Researcher: The target is the transcriptional regulator SlyA from Pirellulaceae.

Target sequence: MTESSLSDTLHRLMHAYKRQLRAGIETQQISLPITQLRVLKCIGRIPECTARSIAQRMNQDKGQLARLLNELTDVALIDKMANPQDRRSHFLVLTSAGKQILAKLEVVEKQAAGQMTRGLSSKEIKTFIRIAAAMMENSDDGGTSKRGTQRDG

Starting minibinder: SAAERLEELAKELDGEDEEQFARNALEILRDIREEGRYDELDEFEEAFYKIANKNDLDNDYQREVYKLIRELKAERQ

Computed backbone of the complex, before any changes:
């Protein structure tokens, strides 16, 4: 009966997390929007990162990703480096300022997670993460089902 | 203006329904089309870009809005 509330719970949980991130971003005086911060994280995590790497990872609108990358370059948070193996592409790398922004974001993320998990035991948190991981894996496998609508995400 | 309408709606987006925000954005764009107010389109797009990035709006909703913006830009010419 109440299992119909899974969709509502996921929706509200994501909104709650975004609220905590926005509040922490303001407190840490990070002047970047959340989407730009996610792009910086991608650049920091993907070895030999290119614009194509990010587009594949984030499923972002192609024109808006190009605009976003130019903005990050203009404010010196990333640089474009020559790709010695392919002159037609550039590696994207974090500058020192970009790395400092991500360090602040890590503090924000830890504080958001701490706030949201207050009153929960370590066991409860591990169980939630395991259950969420299973649900994400089912969504990837379910994308090959002929019965359902293709769902990304 | 269309951008001002969108910005007012965004004040309530913090933790609110992204689907409803995207539907409202599409309705404002449809109003632009119906009333021939294509001169408001660039400022609307700029406002939407900032709001969407600030709130990390779901990419499926963003894609729908940008698709209509591109269609209206083509109609403007």

Modeller: All structures and binding outcomes here are computed predictions, not measurements.

Researcher: True or false: the binder mutations Tyr49 to Arg and Asn53 to Asp are predicted to favor binding.

Modeller: False; they strongly disfavor predicted binding. In the starting binder's third helix, Tyr49 lies against target Gln64 and Arg67 and hydrogen-bonds to Glu71, while Asn53 makes backbone hydrogen bonds with target Ile34 and Thr35. The variant cannot be placed reliably, so its contacts are unknown.

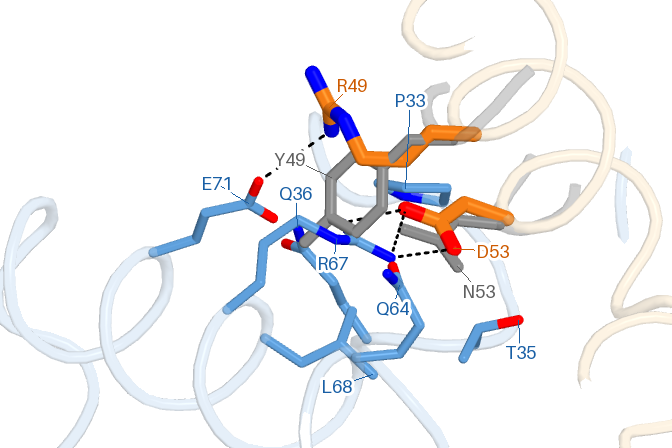
Tyr49 to Arg and Asn53 to Asp near target Thr35, Arg67 and Glu71, with old side chains gray, new ones orange and target residues blue. Dashes in these pictures mark polar contacts in a single prediction; the discussion ignores those that don't recur across predictions.

Researcher: What's the likely effect of Tyr49 to Arg with binder Asn59 to Glu?

Modeller: Likely a large loss in binding. Binder Asn59, in the fourth helix, originally hydrogen-bonds to the backbone of target Met58. Again no dependable arrangement emerges. The shared arginine is a suspect, though neither trial isolates it.

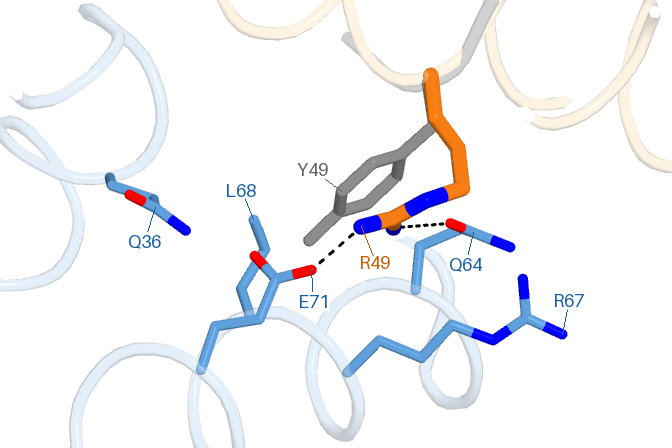
Tyr49 to Arg beside target Gln64, Arg67 and Glu71.

Researcher: Would Tyr49 to Gln with Asn55 to Tyr be expected to mature affinity?

Modeller: No, predicted affinity erodes. Gln49 hydrogen-bonds to target Gln64 but gives up Arg67 and Glu71, perhaps for lack of a broad ring. Tyr55, in the third helix, rests against target Arg22, replacing asparagine's hydrogen bonds to Lys18 and Arg22.

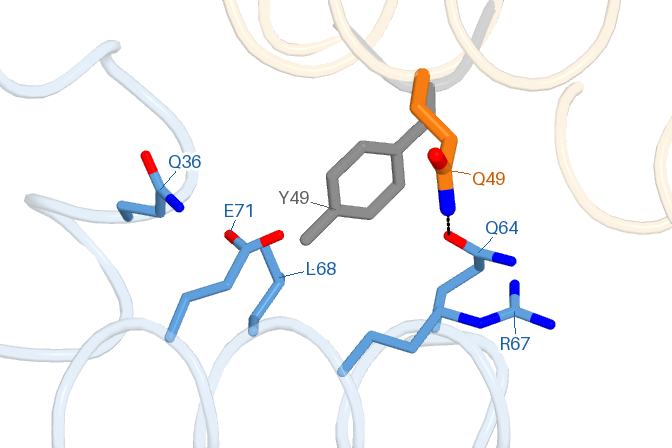
Tyr49 to Gln beside target Gln64, Arg67 and Glu71.

Researcher: Would a variant with Asn55 to Tyr and Asp60 to Asn be predicted to bind better or worse than the start?

Modeller: Better, and it becomes the current lead. Tyr55 again meets target Arg22, now joined by binder Lys54. Binder position 60 only grazes target Asn59, before and after. An aromatic ring suits arginine's flat charged group, although removing aspartate's charge may also matter. This suggests Gln49 is the liability in the previous trial.

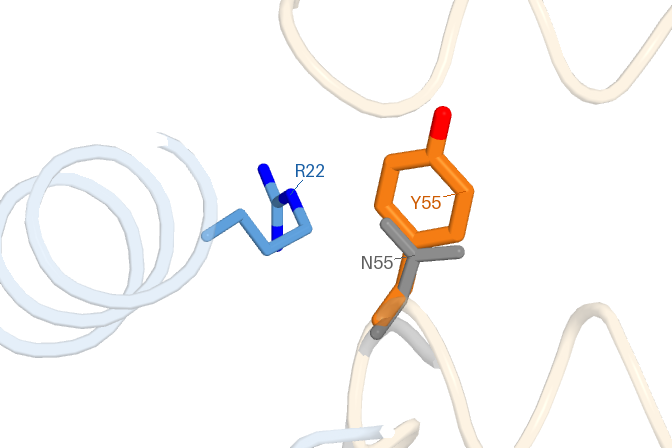
Asn55 to Tyr beside target Arg22.

Researcher: Does Tyr49 to Arg with Asn53 to Leu sacrifice predicted binding strength?

Modeller: Yes, a great deal. Arg49 forms a salt bridge with target Glu71 but sits near Arg67, where like charges probably repel. Leu53 keeps the backbone bonds to target Thr35 while losing Gln36 and the backbone bond to Ile34.

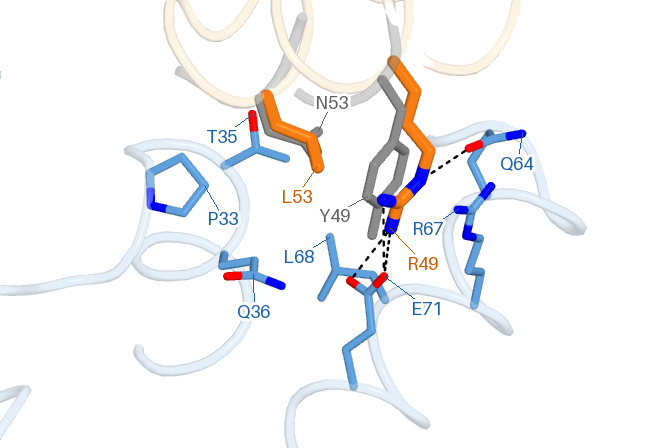
Tyr49 to Arg and Asn53 to Leu near target Thr35, Arg67 and Glu71.

Researcher: True or false: relative to the current lead, Lys54 to Tyr with Arg63 to Lys should favor binding.

Modeller: True, by prediction, and both are carried forward. Tyr54 keeps the contact with target Arg22 without placing a positive charge beside it. In the fourth helix, Lys63 preserves the hydrogen bonds to target Asn59 and also reaches Gln60 and Asp61. Binder Asn60 gains a hydrogen bond to target Asn59, while binder Asn59 loses one. Either mutation could be responsible.

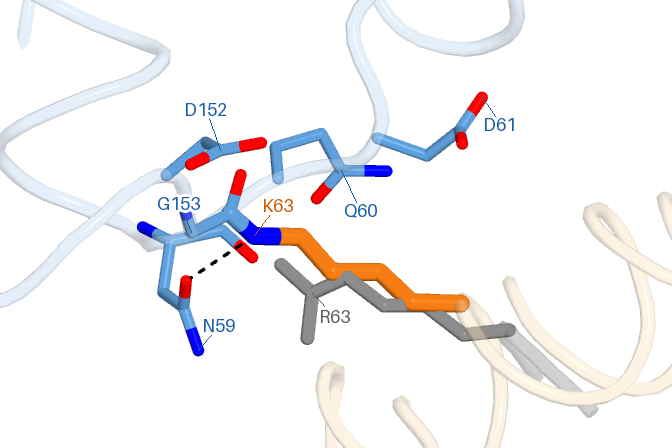
Arg63 to Lys beside target Asn59, Gln60 and Asp61.

Researcher: What's the likely effect of Asn53 to Gln with Gln62 to Val?

Modeller: Likely a loss in binding. Gln53 adds a hydrogen bond to target Gln36, and Val62 drops a faint contact with target Gln60. Elsewhere, binder Asp58 gains a salt bridge to target Arg38, but binder Asp56 loses its bridge to Lys18, and binder Asn59 its bond to Met58. Those losses may outweigh the additions.

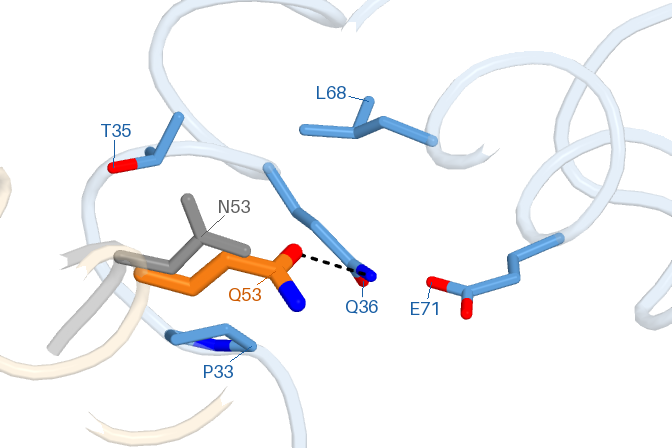
Asn53 to Gln beside target Pro33, Thr35 and Gln36.

Researcher: Would Tyr54 to Gln with Tyr66 to Leu count as affinity maturation?

Modeller: No, modelled affinity falls. Gln54 only brushes target Arg22, where the ring sat. Leu66, in the fourth helix, still touches target Asp61 and Gln64, but binder Asn60 and Lys63 lose their hydrogen bonds to target Asn59. One or both rings may help seat the binder.

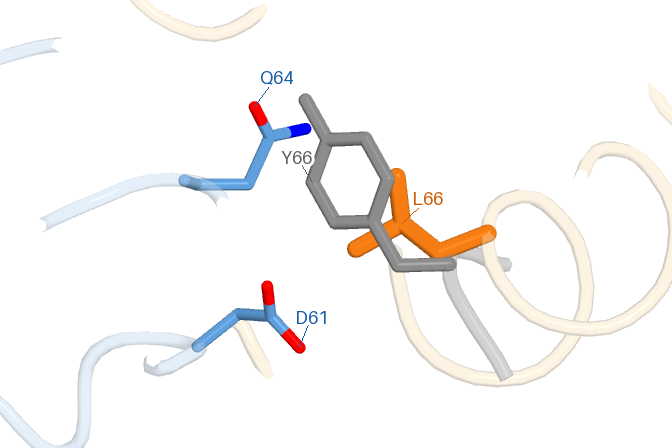
Tyr66 to Leu beside target Asp61 and Gln64.

Researcher: Would Lys63 to His with Tyr66 to Ser bind better or worse than the current lead?

Modeller: Far worse, in the prediction. Neither shorter side chain holds a lasting contact with the target's Asn59 to Asp61 loop or Gln64. The disturbance seems to spread: binder Glu46 and Tyr49 lose target Arg67, and Tyr49 its bond to Glu71, although binder Glu16 gains a salt bridge to Arg19.

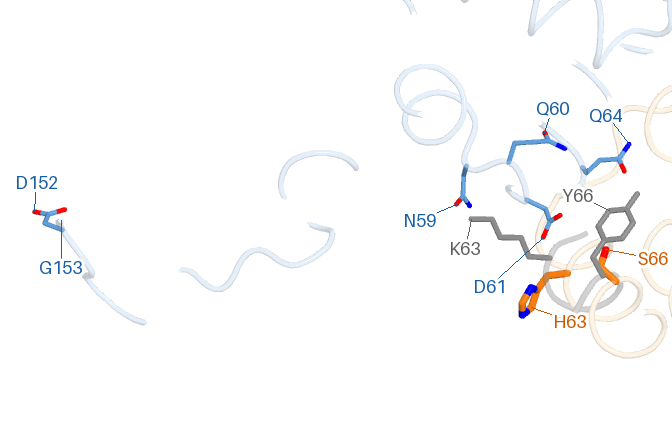
Lys63 to His and Tyr66 to Ser near target Asn59, Asp61 and Gln64.

Researcher: Does Glu46 to Phe with Tyr55 to Glu sacrifice binding strength?

Modeller: Yes, predicted strength drops sharply. Phenylalanine cannot reproduce Glu46's salt bridge from the third helix to target Arg67, and glutamate removes a ring from target Arg22. Pairing an acid with that arginine sounds attractive, but without a trustworthy structure the cause stays open.

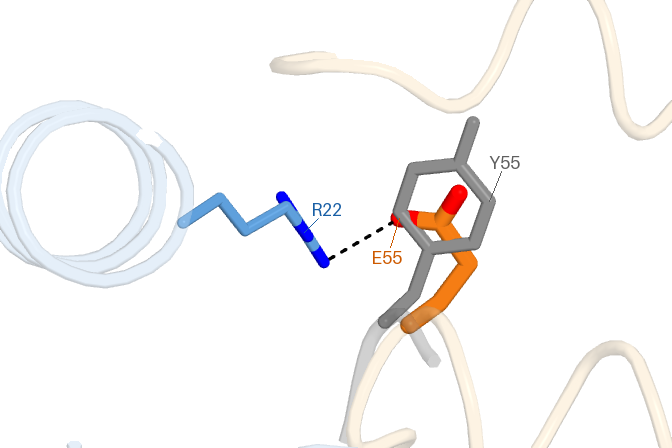
Tyr55 to Glu beside target Arg22.

Researcher: True or false: Tyr49 to Ser with Asp56 to Tyr would favor binding.

Modeller: False; computed binding is much weaker. In the current lead, Asp56 reaches from a loop to form salt bridges with target Lys18 and Arg38 and a hydrogen bond with Thr35. A bulky neutral ring probably suits that positive site poorly, while serine removes the ring at 49. The variant has no reliable placement to confirm this.

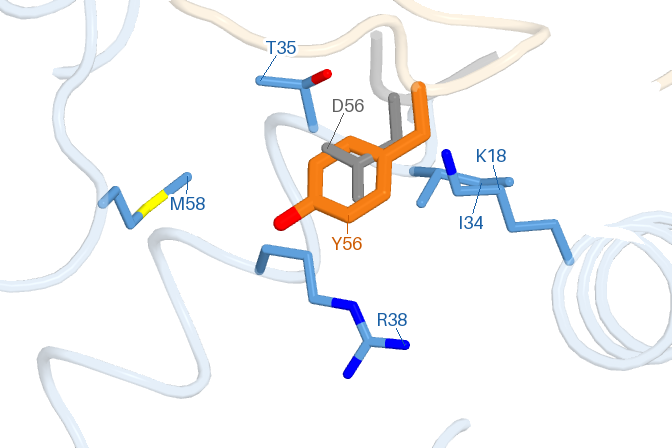
Asp56 to Tyr among target Lys18, Thr35 and Arg38.

Researcher: What's the likely effect of Tyr49 to Leu with Tyr55 to Glu?

Modeller: Likely a large loss in binding. The rings facing target Arg67 and Arg22 both go, and leucine cannot hydrogen-bond to target Glu71. That is a plausible cause, but the modelled complex is too uncertain to show new contacts.

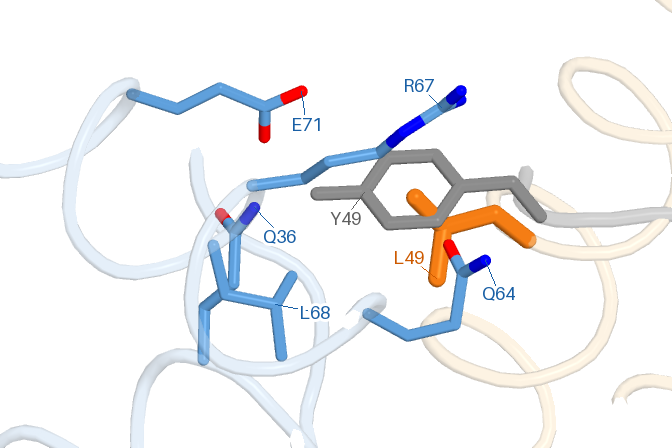
Tyr49 to Leu beside target Gln64, Arg67 and Glu71.

Researcher: Would Asn60 to Trp with Arg70 to Glu be an affinity-maturing change?

Modeller: No, it erodes predicted affinity. Both fourth-helix positions disengage: Trp60 loses the hydrogen bond to target Asn59, and Glu70 the salt bridge to target Asp61, whose charge it now shares. Binder Lys63 also lets go of target Asn59, suggesting these polar contacts depend on one another.

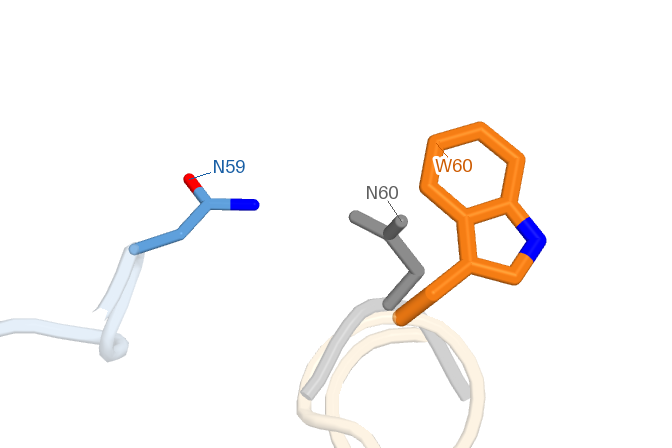
Asn60 to Trp beside target Asn59.

Researcher: Would Glu16 to Trp with Arg70 to Lys bind better or worse than the current lead?

Modeller: Worse, as modelled. In a binder loop, Trp16 trades backbone hydrogen bonds with target His11 and His15 for contact with His11 and Arg12. Lys70 stays positive yet loses target Asp61, so arginine's reach or forked tip may matter.

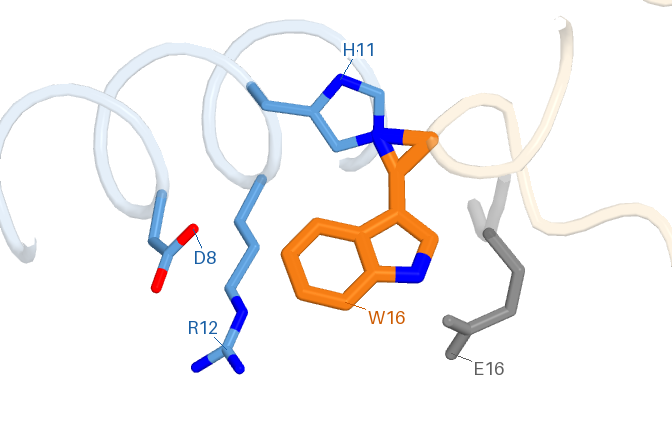
Glu16 to Trp near target Asp8, His11 and Arg12.

Researcher: Does Tyr54 to Gly with Arg70 to Trp sacrifice binding strength?

Modeller: Yes, the expected loss is large. Gly54 scarcely reaches target Arg22, Trp70 abandons target Asp61, and binder Asp56 loses its bridge to target Lys18. Glycine's flexibility could also loosen the third helix.

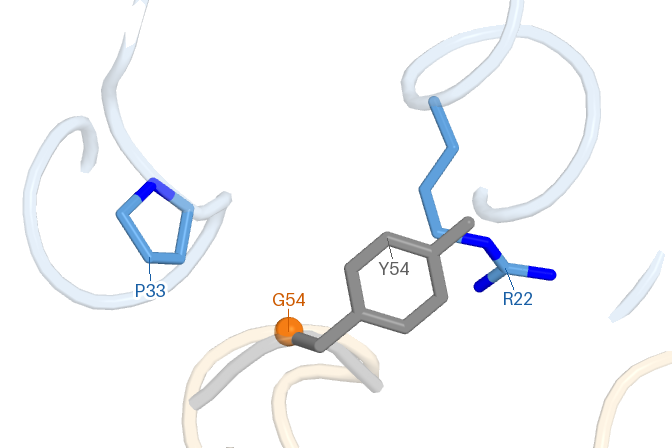
Tyr54 to Gly near target Arg22 and Pro33.

Researcher: True or false: Tyr55 to Asn with Lys63 to Arg would favor binding.

Modeller: False; restoring these starting residues disfavors predicted binding. Asn55 recovers a backbone hydrogen bond to target Lys18 but leaves Arg22, and binder Asp56 loses its Lys18 bridge. Arg63 retains only a hydrogen bond to the side chain of target Asn59. This supports Tyr55 and Lys63 as a pair without separating them.

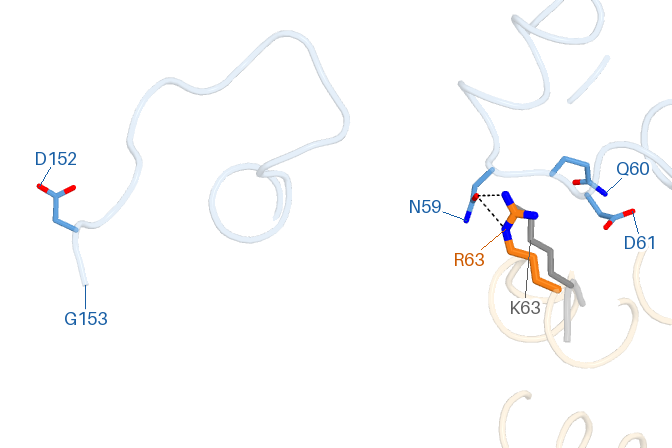
Lys63 to Arg beside target Asn59, Gln60 and Asp61.

Researcher: What's the likely effect of Tyr49 to Leu with Gln62 to Leu?

Modeller: Likely a steep loss in binding. Leu49 still lies against target Gln64 and Arg67 but misses Glu71, and Leu62 loses a marginal contact with target Gln60. Binder Glu46 loses its Arg67 bridge, and Lys63 part of its hold on target Asn59. Hydrophobic bulk alone seems insufficient at 49.

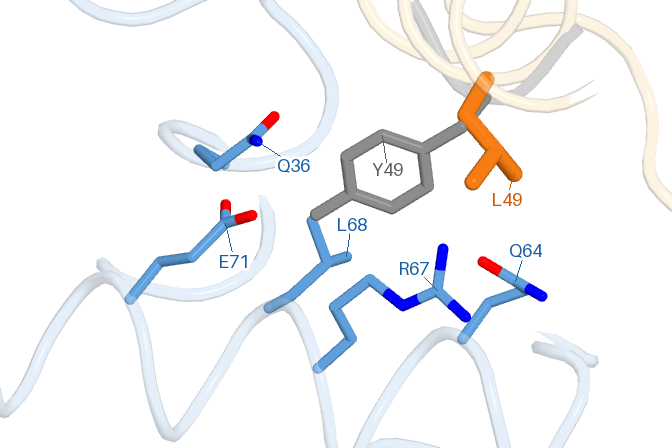
Tyr49 to Leu near target Gln64, Arg67 and Glu71.

Researcher: Would Glu45 to Asp with Leu57 to Ile be considered affinity-maturing?

Modeller: Yes, predicted affinity improves, and both join the current lead. In the third helix, Asp45 exchanges a hydrogen bond to target Gln64 for a salt bridge with Arg67, which binder Glu46 also engages. Loop position 57 has no persistent target contact either way. The added charge pairing is the visible explanation, but isoleucine might help shape the loop.

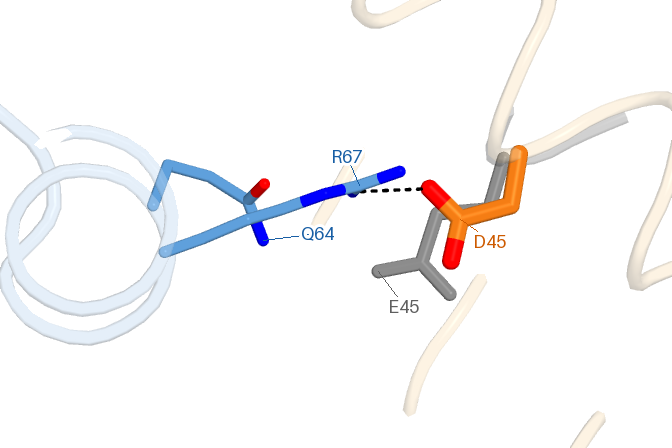
Glu45 to Asp beside target Gln64 and Arg67.

Researcher: Would Glu46 to His with Tyr49 to His bind better or worse than the current lead?

Modeller: Worse, by prediction. His49 preserves the contact with target Arg67 and the hydrogen bond to Glu71, and also touches Leu68. His46 only skims target Arg67, so the missing salt bridge is a plausible cause, though the mutations are not separated.

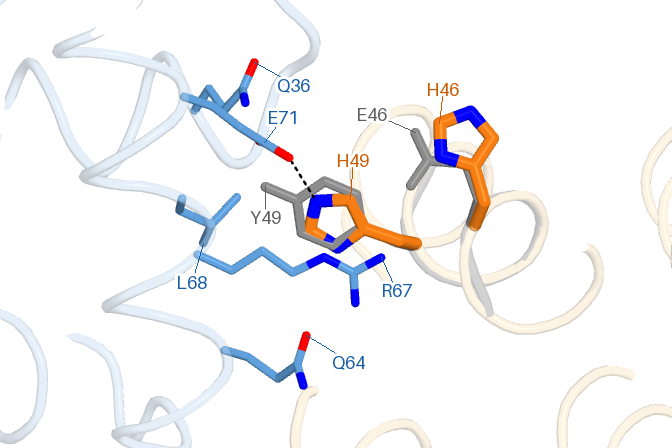
Glu46 to His and Tyr49 to His near target Arg67, Leu68 and Glu71.

Researcher: Which design is best overall?

Modeller: The one carrying Glu45 to Asp, Lys54 to Tyr, Asn55 to Tyr, Leu57 to Ile, Asp60 to Asn and Arg63 to Lys. It is predicted to bind far better than the start, with a confidently modelled interface.

Final sequence: SAAERLEELAKELDGEDEEQFARNALEILRDIREEGRYDELDEFDEAFYKIANYYDIDNNYQKEVYKLIRELKAERQ

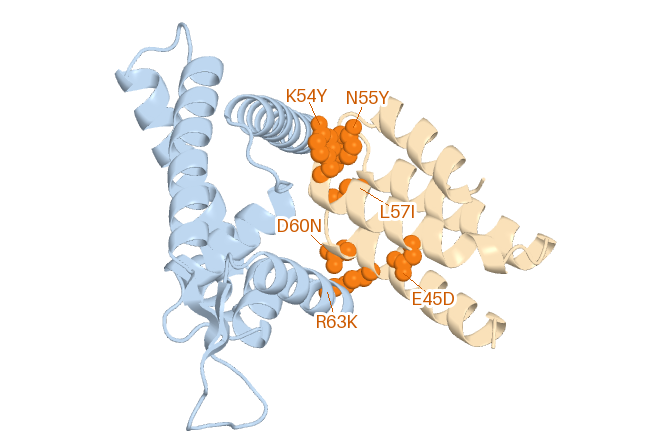
The final complex, with the target pale blue, the binder pale orange and side chains that differ from the start as orange spheres.

Researcher: What does this target want from a binder?

Modeller: Because mutations come in pairs, single-position preferences are inferences. The predictions favor acids at binder positions 45 and 46 facing target Arg67, and aspartate at 56 between target Lys18 and Arg38. Against target Arg22 they favor aromatic rings, from binder Tyr54 and Tyr55. Binder position 49 appears to need a ring that can also hydrogen-bond to target Glu71, and Asn53 holds the binder's backbone against target Thr35.

Along the fourth helix, they favor polar partners for the target's Met58 to Asp61 stretch: binder Asn59, Asn60, Lys63 and Arg70, with Tyr66 against target Gln64.

They disfavor designs that put a positive, small or aliphatic side chain at binder position 49, replace Asn53 or Arg70, remove the acids at 46 or 56, or strip the rings from 54, 55 or 66. Bulk alone is no substitute for matched chemistry: every variant introducing tryptophan is predicted to bind worse.